Designing a minibinder against an Acinetobacter baumannii DUF4760 protein

The target is a DUF4760 domain-containing protein from Acinetobacter baumannii, possibly just one domain of it. The binder is a helical protein of 94 residues.

Target sequence: GMNFTKLACEELADNPEENDVIMTILNHYEFIASGIFEKALDEEIYKRMKKGILVRDWKTLEPYVMELRRKENRKAIYAETQRLAEKWENDKGPSSKFWRR

Starting binder: MDLEKQMRELERADLSRDEALKLIIKIIKQVKDPEERRLLTRSIIRVLEDPEFIKEVKEEYKDDEDVYFRVVKKIVLKAFRIVYRNNRFFRFSQ

Structure prediction before any mutation:
């Protein structure tokens, strides 16, 4: 398995294969997140399949993304992925159904 | 709307990344039926998670400047073919 915490601290050029895998994952998330916010892709189906995984992956890779944003001086890098992950992390349903009334 | 024609436009080599992403969103949004939209979303996710397909597309375009973008185009094309194969011909032929 990949050590994402260690990679967040290292220069991108030092680990080109690992960084390609990470950016492929983030690019896939960014495509799906963008499609959800543009109302092209169905959010509820994706959430049912991926909620835990997306939130976990974002938390794991956040230090990597923040360093990439700093090095590139671009705040928007993977912003839609972050937006979706934060939306889903804060979307905690009530512990009881009676609140829906 | 001719989805096949629009998907062939997506395969054009002279599209910028931004132009192609906008076209992808436009094509997907033409699927008005909520059930079809849900099936398409599920198919996109399934194709995106197919490591053999992703490996093949990456190898095919390994010399391109933006391999990931080529992968996204192929994912969308394959997902549409999955959704609109045998189960959807009756609906469009009516």
């Amino acid at each position: 398995g990949m050590n994402f915490t260690k990679l967040a601290c290292e220069e991108l050029a030092d680990n080109p294969e690992e960084n390609d895998v990470i950016m492929t994952i983030l690019n896939h998330y960014e495509f799906i997140a963008s499609g959800i916010f543009e109302k092209a892709l169905d959010e509820e189906i994706y959430k049912r399949m991926k909620k835990g995984i997306l939130v976990r992956d974002w938390k794991t890779l956040e230090p990597y993304v923040m360093e990439l944003r700093r090095k590139e001086n671009r705040k928007a890098i993977y912003a839609e992925t972050q937006r979706l992950a934060e939306k889903w992390e804060n979307d905690k349903g009530p512990s009881s159904k009676f609140w829906r009334r | 709307m001719d989805l096949e024609k629009q998907m062939r436009e997506l395969e054009r080599a002279d599209l910028s990344r931004d132009e192609a992403l906008k076209l992808i969103i436009k094509i997907i949004k033409q699927v008005k039926d909520p059930e079809e939209r849900r099936l398409l979303t599920r198919s996109i996710i399934r194709v995106l998670e197919d490591p053999e397909f992703i490996k093949e597309v990456k190898e095919e375009y390994k010399d391109d400047e933006d391999v990931y973008f080529r992968v996204v185009k192929k994912i969308v094309l394959k997902a549409f073919r999955i959704v609109y194969r045998n189960n959807r011909f009756f609906r469009f032929s009516q």

The target's site spans helical residues from Asp20 to Lys50, including a loop from Lys39 to Asp42, and mixes hydrophobic and charged side chains. Every structure and effect described here is computed, and none has been confirmed by experiment.

Each variant mutates the working design, the best binder so far, and is compared with it.

1. What happens on changing threonine 41 to serine and aspartate 64 to glutamate? Thr41, in binder helix 3, rests on target Asp42 and hydrogen-bonds to its backbone, while Asp64, in a loop, has no lasting contact. Result: The variant comes out far behind in the prediction and has no reliable placement. Serine keeps the hydroxyl but lacks a methyl that may help seat it.

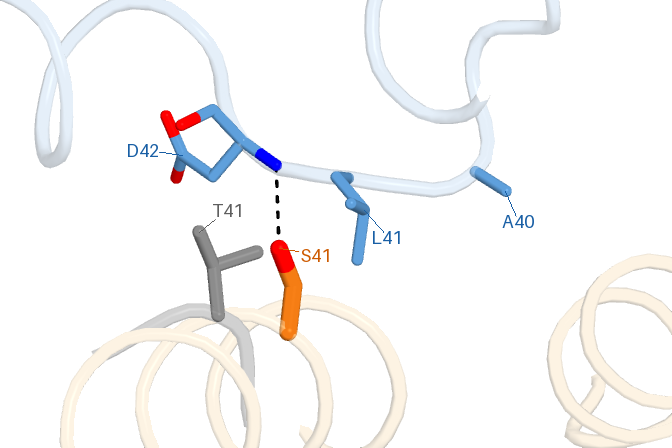
Threonine 41 to serine near target Ala40, Leu41 and Asp42, with the old side chain gray, the new one orange and target residues blue. In every panel, a dashed line is a polar contact in that particular model; the text follows the consensus of the predictions, so the two can differ.

2. Does helix 3 accept leucine 48 to phenylalanine and glutamate 49 to tyrosine? Leu48 lies against target His28 and Ile32, and Glu49 forms a salt bridge with target Lys50. Result: This is a much poorer predicted binder, with an uncertain position. Two rings may crowd the interface, and tyrosine cannot supply the negative charge.

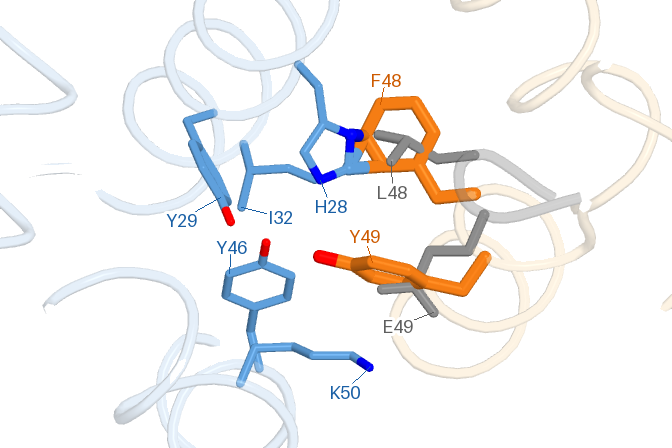
Leucine 48 to phenylalanine and glutamate 49 to tyrosine, with target His28, Ile32 and Lys50.

3. What about valine 71 to glutamine and valine 72 to tyrosine, in helix 5? Val71 grazes target His28, and Val72 sits against target Phe31. Result: The pair is predicted to be very harmful, leaving no dependable binding arrangement. Both replacements are larger and more polar, perhaps too much so for this spot.

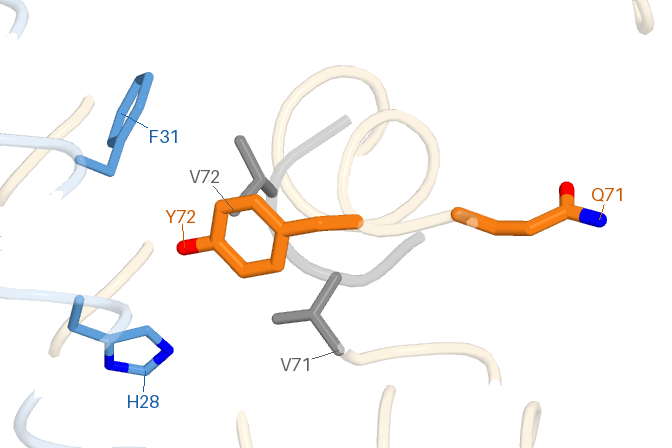
Valine 71 to glutamine and valine 72 to tyrosine, laid onto the earlier design's pose, with target His28 and Phe31.

4. How do arginine 38 to phenylalanine and arginine 42 to histidine fare? From helix 3, Arg38 leans on target Asp42 and Ile45, while Arg42 brushes target Ile45 and Met49. Result: The variant falls far behind in the prediction, with no settled pose. Losing positive charge beside the target's aspartate is a plausible cause.

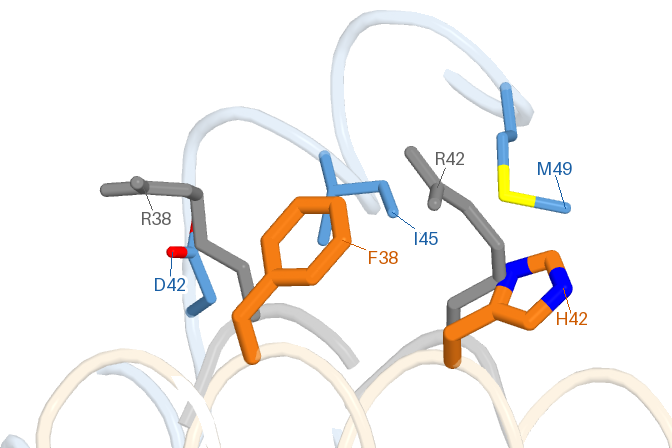
Arginine 38 to phenylalanine and arginine 42 to histidine, with target Asp42, Ile45 and Met49.

5. What follows from arginine 37 to leucine and tyrosine 68 to threonine? Arg37, in helix 3, hydrogen-bonds to the backbone of target Lys39 and Ala40. Tyr68, in helix 5, lies on target Asn27 and His28 and bonds to their backbone. Result: The prediction puts this variant far behind and cannot place it reliably. Leucine's side chain makes no hydrogen bonds, and threonine probably lacks tyrosine's reach.

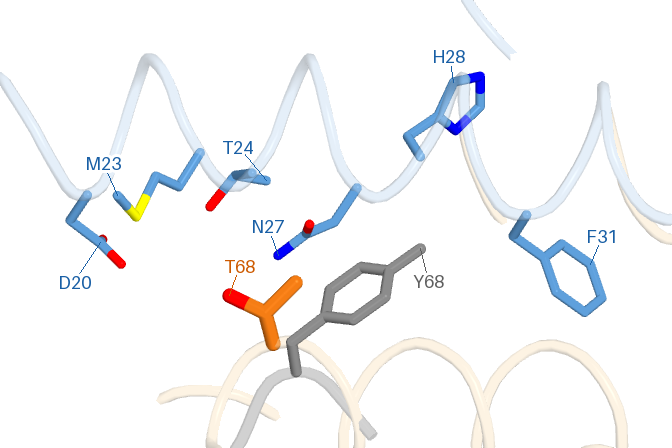
Tyrosine 68 to threonine, with target Met23, Asn27, His28 and Phe31.

6. And leucine 21 to tryptophan with tyrosine 68 to asparagine? Leu21, in helix 2, just reaches target Phe31, and Tyr68 meets target Asn27 and His28. Result: It is a poorer predicted binder, and its placement is doubtful. Both small polar replacements for Tyr68 come out behind, hinting that the ring matters, though neither is tested alone.

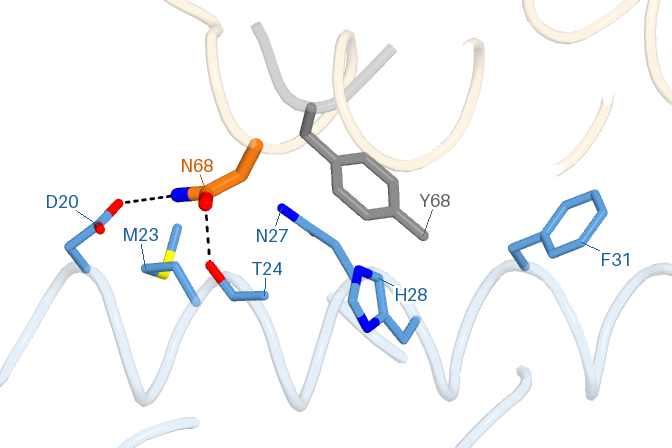
Tyrosine 68 to asparagine, with target Met23, Asn27, His28 and Phe31.

7. What is the effect of arginine 17 to glutamate and lysine 58 to serine? Arg17, in helix 2, has no consistent partner. Lys58, in helix 4, forms a salt bridge with target Asp20 and a hydrogen bond with target Thr24. Result: Together they are predicted to be very harmful, and no clear pose emerges. Serine cannot make that salt bridge, and the charge reversal at 17 may also contribute.

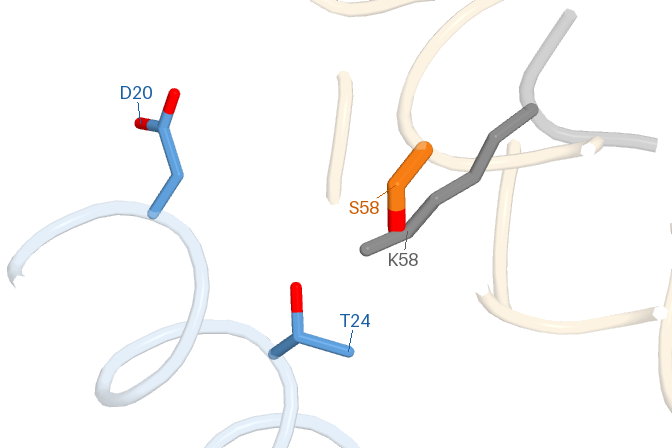
Lysine 58 to serine, with target Asp20 and Thr24.

8. How does the binder respond to isoleucine 28 to valine and glutamate 49 to serine? Ile28, in helix 2, nestles against target Ala40 and Leu41, while Glu49 pairs with target Lys50. Result: The variant is a far poorer predicted binder, without a trustworthy placement. Shorter side chains may weaken both contacts, and the charge pair is again removed.

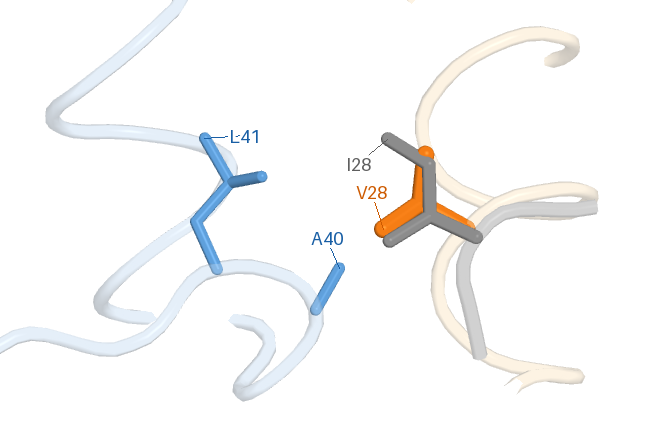
Isoleucine 28 to valine, with target Ala40 and Leu41.

9. Do isoleucine 28 to glutamine and leucine 48 to aspartate suit the site? Ile28 meets target Ala40 and Leu41, and Leu48 meets target His28 and Ile32. Result: The prediction leaves this variant far behind, its pose unresolved. Burying polar groups against largely hydrophobic partners is probably costly.

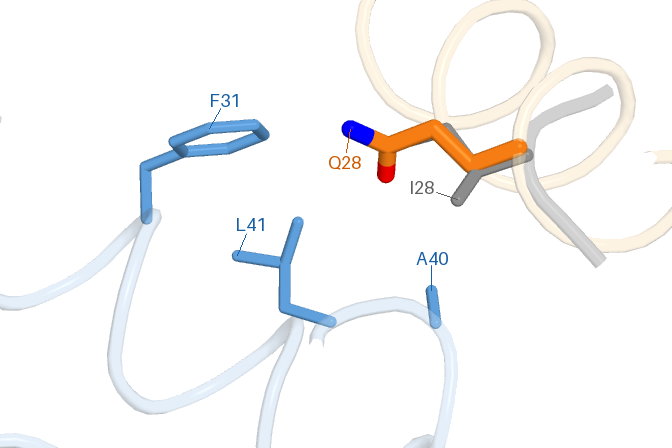
Isoleucine 28 to glutamine, with target Phe31, Ala40 and Leu41.

10. What comes of isoleucine 28 to leucine and proline 34 to lysine? Ile28 contacts target Ala40 and Leu41, while Pro34, in helix 3, makes no regular contact. Result: The variant comes out ahead in the prediction and becomes the working design. Leu28 keeps both partners, Lys34 grazes target Asp42, and binder Arg37 gains contact with target Leu41. Binder Ile25 loses target Ala40, and binder Lys29 loses its hydrogen bond to the backbone of target Glu38. Reshaped hydrophobic packing or added charge near the aspartate could explain the gain.

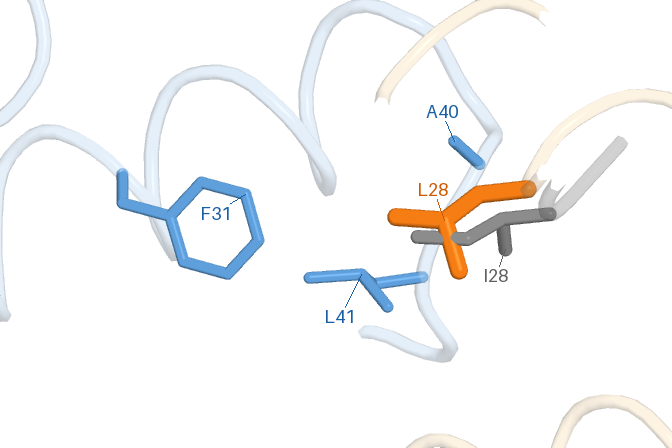
Isoleucine 28 to leucine, with target Phe31, Ala40 and Leu41.

11. Where do leucine 48 to phenylalanine and glutamate 49 to glutamine lead? Leu48 touches target His28 and Ile32, and Glu49 bridges to target Lys50. Result: These mutations are predicted to be very harmful. Phe48 keeps His28 but loses Ile32, Gln49 only skims Lys50, and binder Arg37 loses its bond to the backbone of target Lys39. Glutamine is close to glutamate in shape, so the missing charge is a suspect, as is the ring's fit.

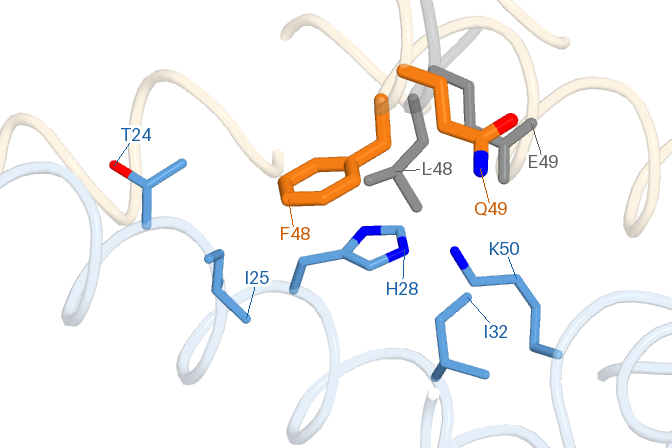
Leucine 48 to phenylalanine and glutamate 49 to glutamine, with target His28, Ile32 and Lys50.

12. What do lysine 34 to arginine and arginine 42 to leucine do? Lys34 lightly touches target Asp42, and Arg42 lightly touches target Ile45. Result: The pair is predicted to be harmless but no real help, so the working design stays. Arg34 holds no steady contact, Leu42 settles on target Ile45 and Met49, and binder Arg38 gains contact with Ile45. The contacts do not explain why this extra packing brings no gain.

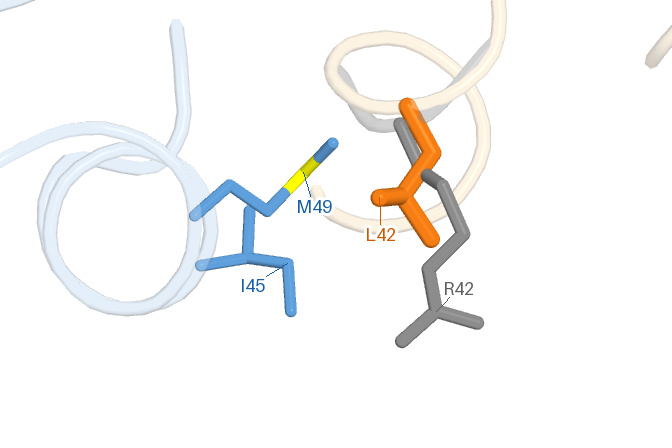
Arginine 42 to leucine, with target Ile45 and Met49.

13. How about lysine 34 to phenylalanine and valine 76 to alanine? Lys34 brushes target Asp42, and Val76, in helix 5, rests on target Phe31. Result: This is a much poorer predicted binder that cannot be positioned with confidence. Alanine may be too short to reach the ring, or phenylalanine may suit the acidic neighborhood badly.

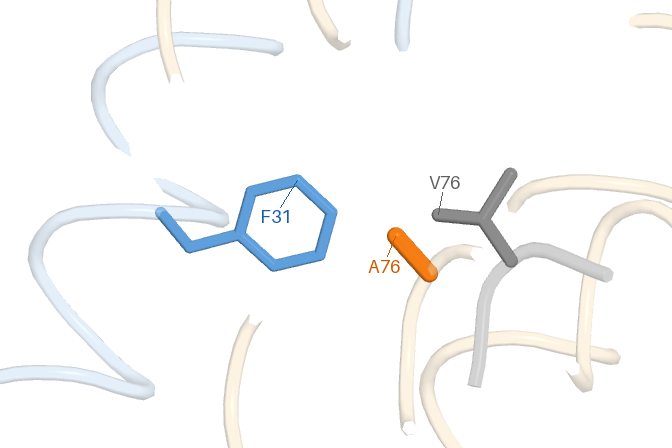
Valine 76 to alanine, with target Phe31.

14. What happens with arginine 37 to lysine and valine 76 to aspartate? Arg37 bonds to the backbone of target Lys39 and lies on target Leu41, while Val76 meets target Phe31. Result: The variant is a better predicted binder and takes over as the working design. Lys37 keeps those contacts and adds target Ala40, and Asp76 still touches Phe31. Binder Arg17 now bonds to the backbone of target Asn27, binder Leu21 presses on Phe31, and binder Ile25 meets target Ser34. Binder Leu28 loses Leu41, and binder Tyr68 loses Asn27. Aspartate is an unusual partner for an aromatic ring, so the gain may come from the lysine or this wider resettling.

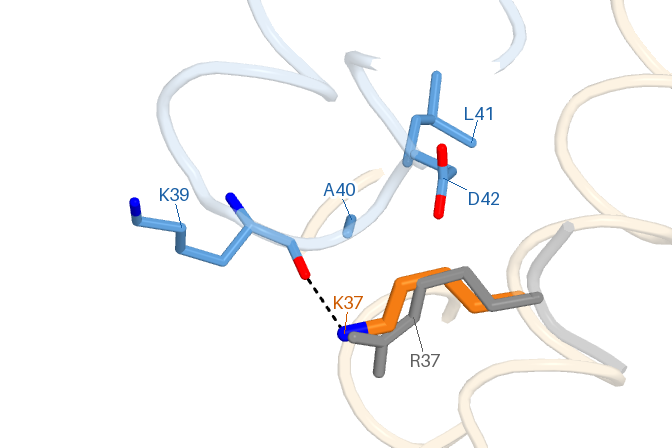
Arginine 37 to lysine, with target Lys39, Ala40, Leu41 and Asp42.

15. What do leucine 21 to glycine and lysine 58 to methionine bring? Leu21 lies against target Phe31, and Lys58 bonds to target Asp20 and Thr24. Result: The variant comes out far behind in the prediction. Gly21 loses Phe31, Met58 touches Asp20 without either polar bond, and binder Arg17 lets go of target Asn27. Lost packing and lost charge may both count, and glycine tends to loosen helices.

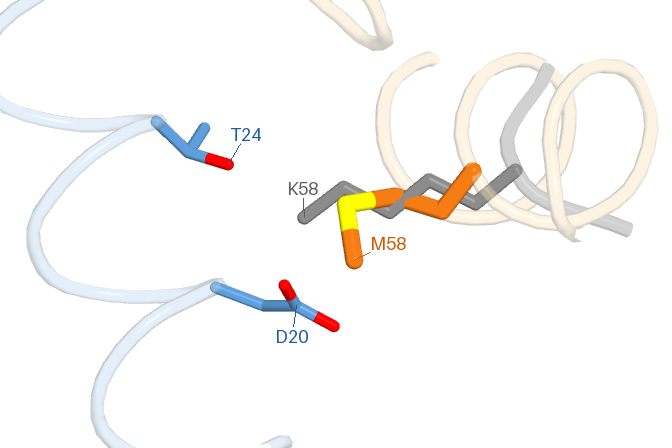
Lysine 58 to methionine, with target Asp20 and Thr24.

16. How does helix 2 take arginine 17 to histidine and isoleucine 25 to leucine? Arg17 bonds to the backbone of target Asn27, and Ile25 covers target Ser34, Gly35 and Glu38. Result: The pair is predicted to be helpful and is carried forward. His17 has no stable contact, while Leu25 keeps all three partners. Binder Lys29 trades a salt bridge with target Glu38 for a bond to its backbone and contact with target Lys39. Leucine may seat the helix better, though its share cannot be separated from histidine's.

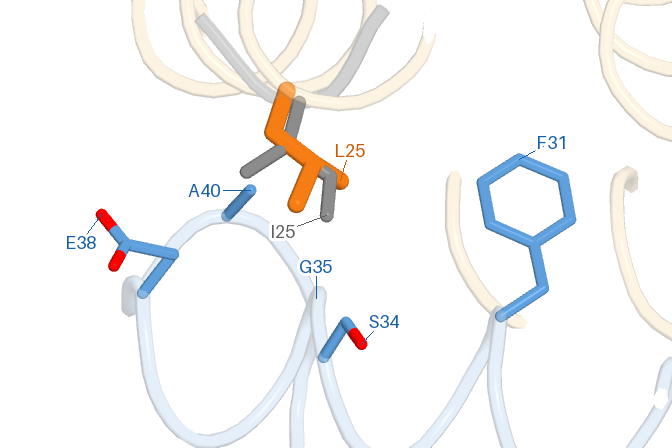
Isoleucine 25 to leucine, with target Phe31, Ser34, Gly35, Glu38 and Ala40.

Variant 16 is the best overall, far ahead of the start in the prediction and with a confidently modelled interface. Its mutations leave His17, Leu25, Leu28, Lys34, Lys37 and Asp76 in the binder.

Final binder: MDLEKQMRELERADLSHDEALKLILKILKQVKDKEEKRLLTRSIIRVLEDPEFIKEVKEEYKDDEDVYFRVVKKIDLKAFRIVYRNNRFFRFSQ

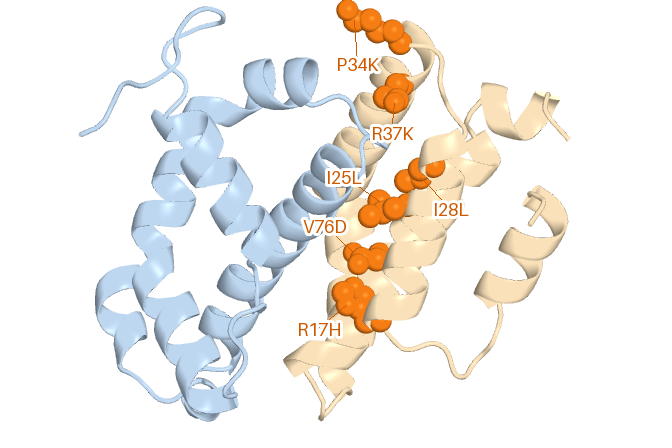
The whole final complex, with the target pale blue, the binder pale orange and side chains that differ from the start as orange spheres.

For this target, the predictions favor medium-sized hydrophobic side chains on the nonpolar surface. Binder Leu21, Ile24 and Leu48 surround target Phe31, and Leu25 covers target Ser34 and Gly35. Binder Leu40, Ile44 and Ile45 meet target Ile32, Leu41, Tyr46 and Met49. On helix 5, they favor a compact Val72 and an aromatic Tyr68, which ends up against target Met23 and Tyr78.

They also favor hydrogen-bonding side chains at binder positions 29, 37 and 41 for the backbone of target Glu38, Lys39 and Asp42, along with binder Arg38 opposite target Asp42 and binder Glu49 opposite target Lys50. Lys58 looks worth keeping, although its salt bridge is absent from the final model.

Because every mutation comes paired, the warnings are tentative. The predictions argue against removing the charge at binder positions 38, 49 or 58, putting a ring or an acid at 48, enlarging 72, or shrinking 21 or 68.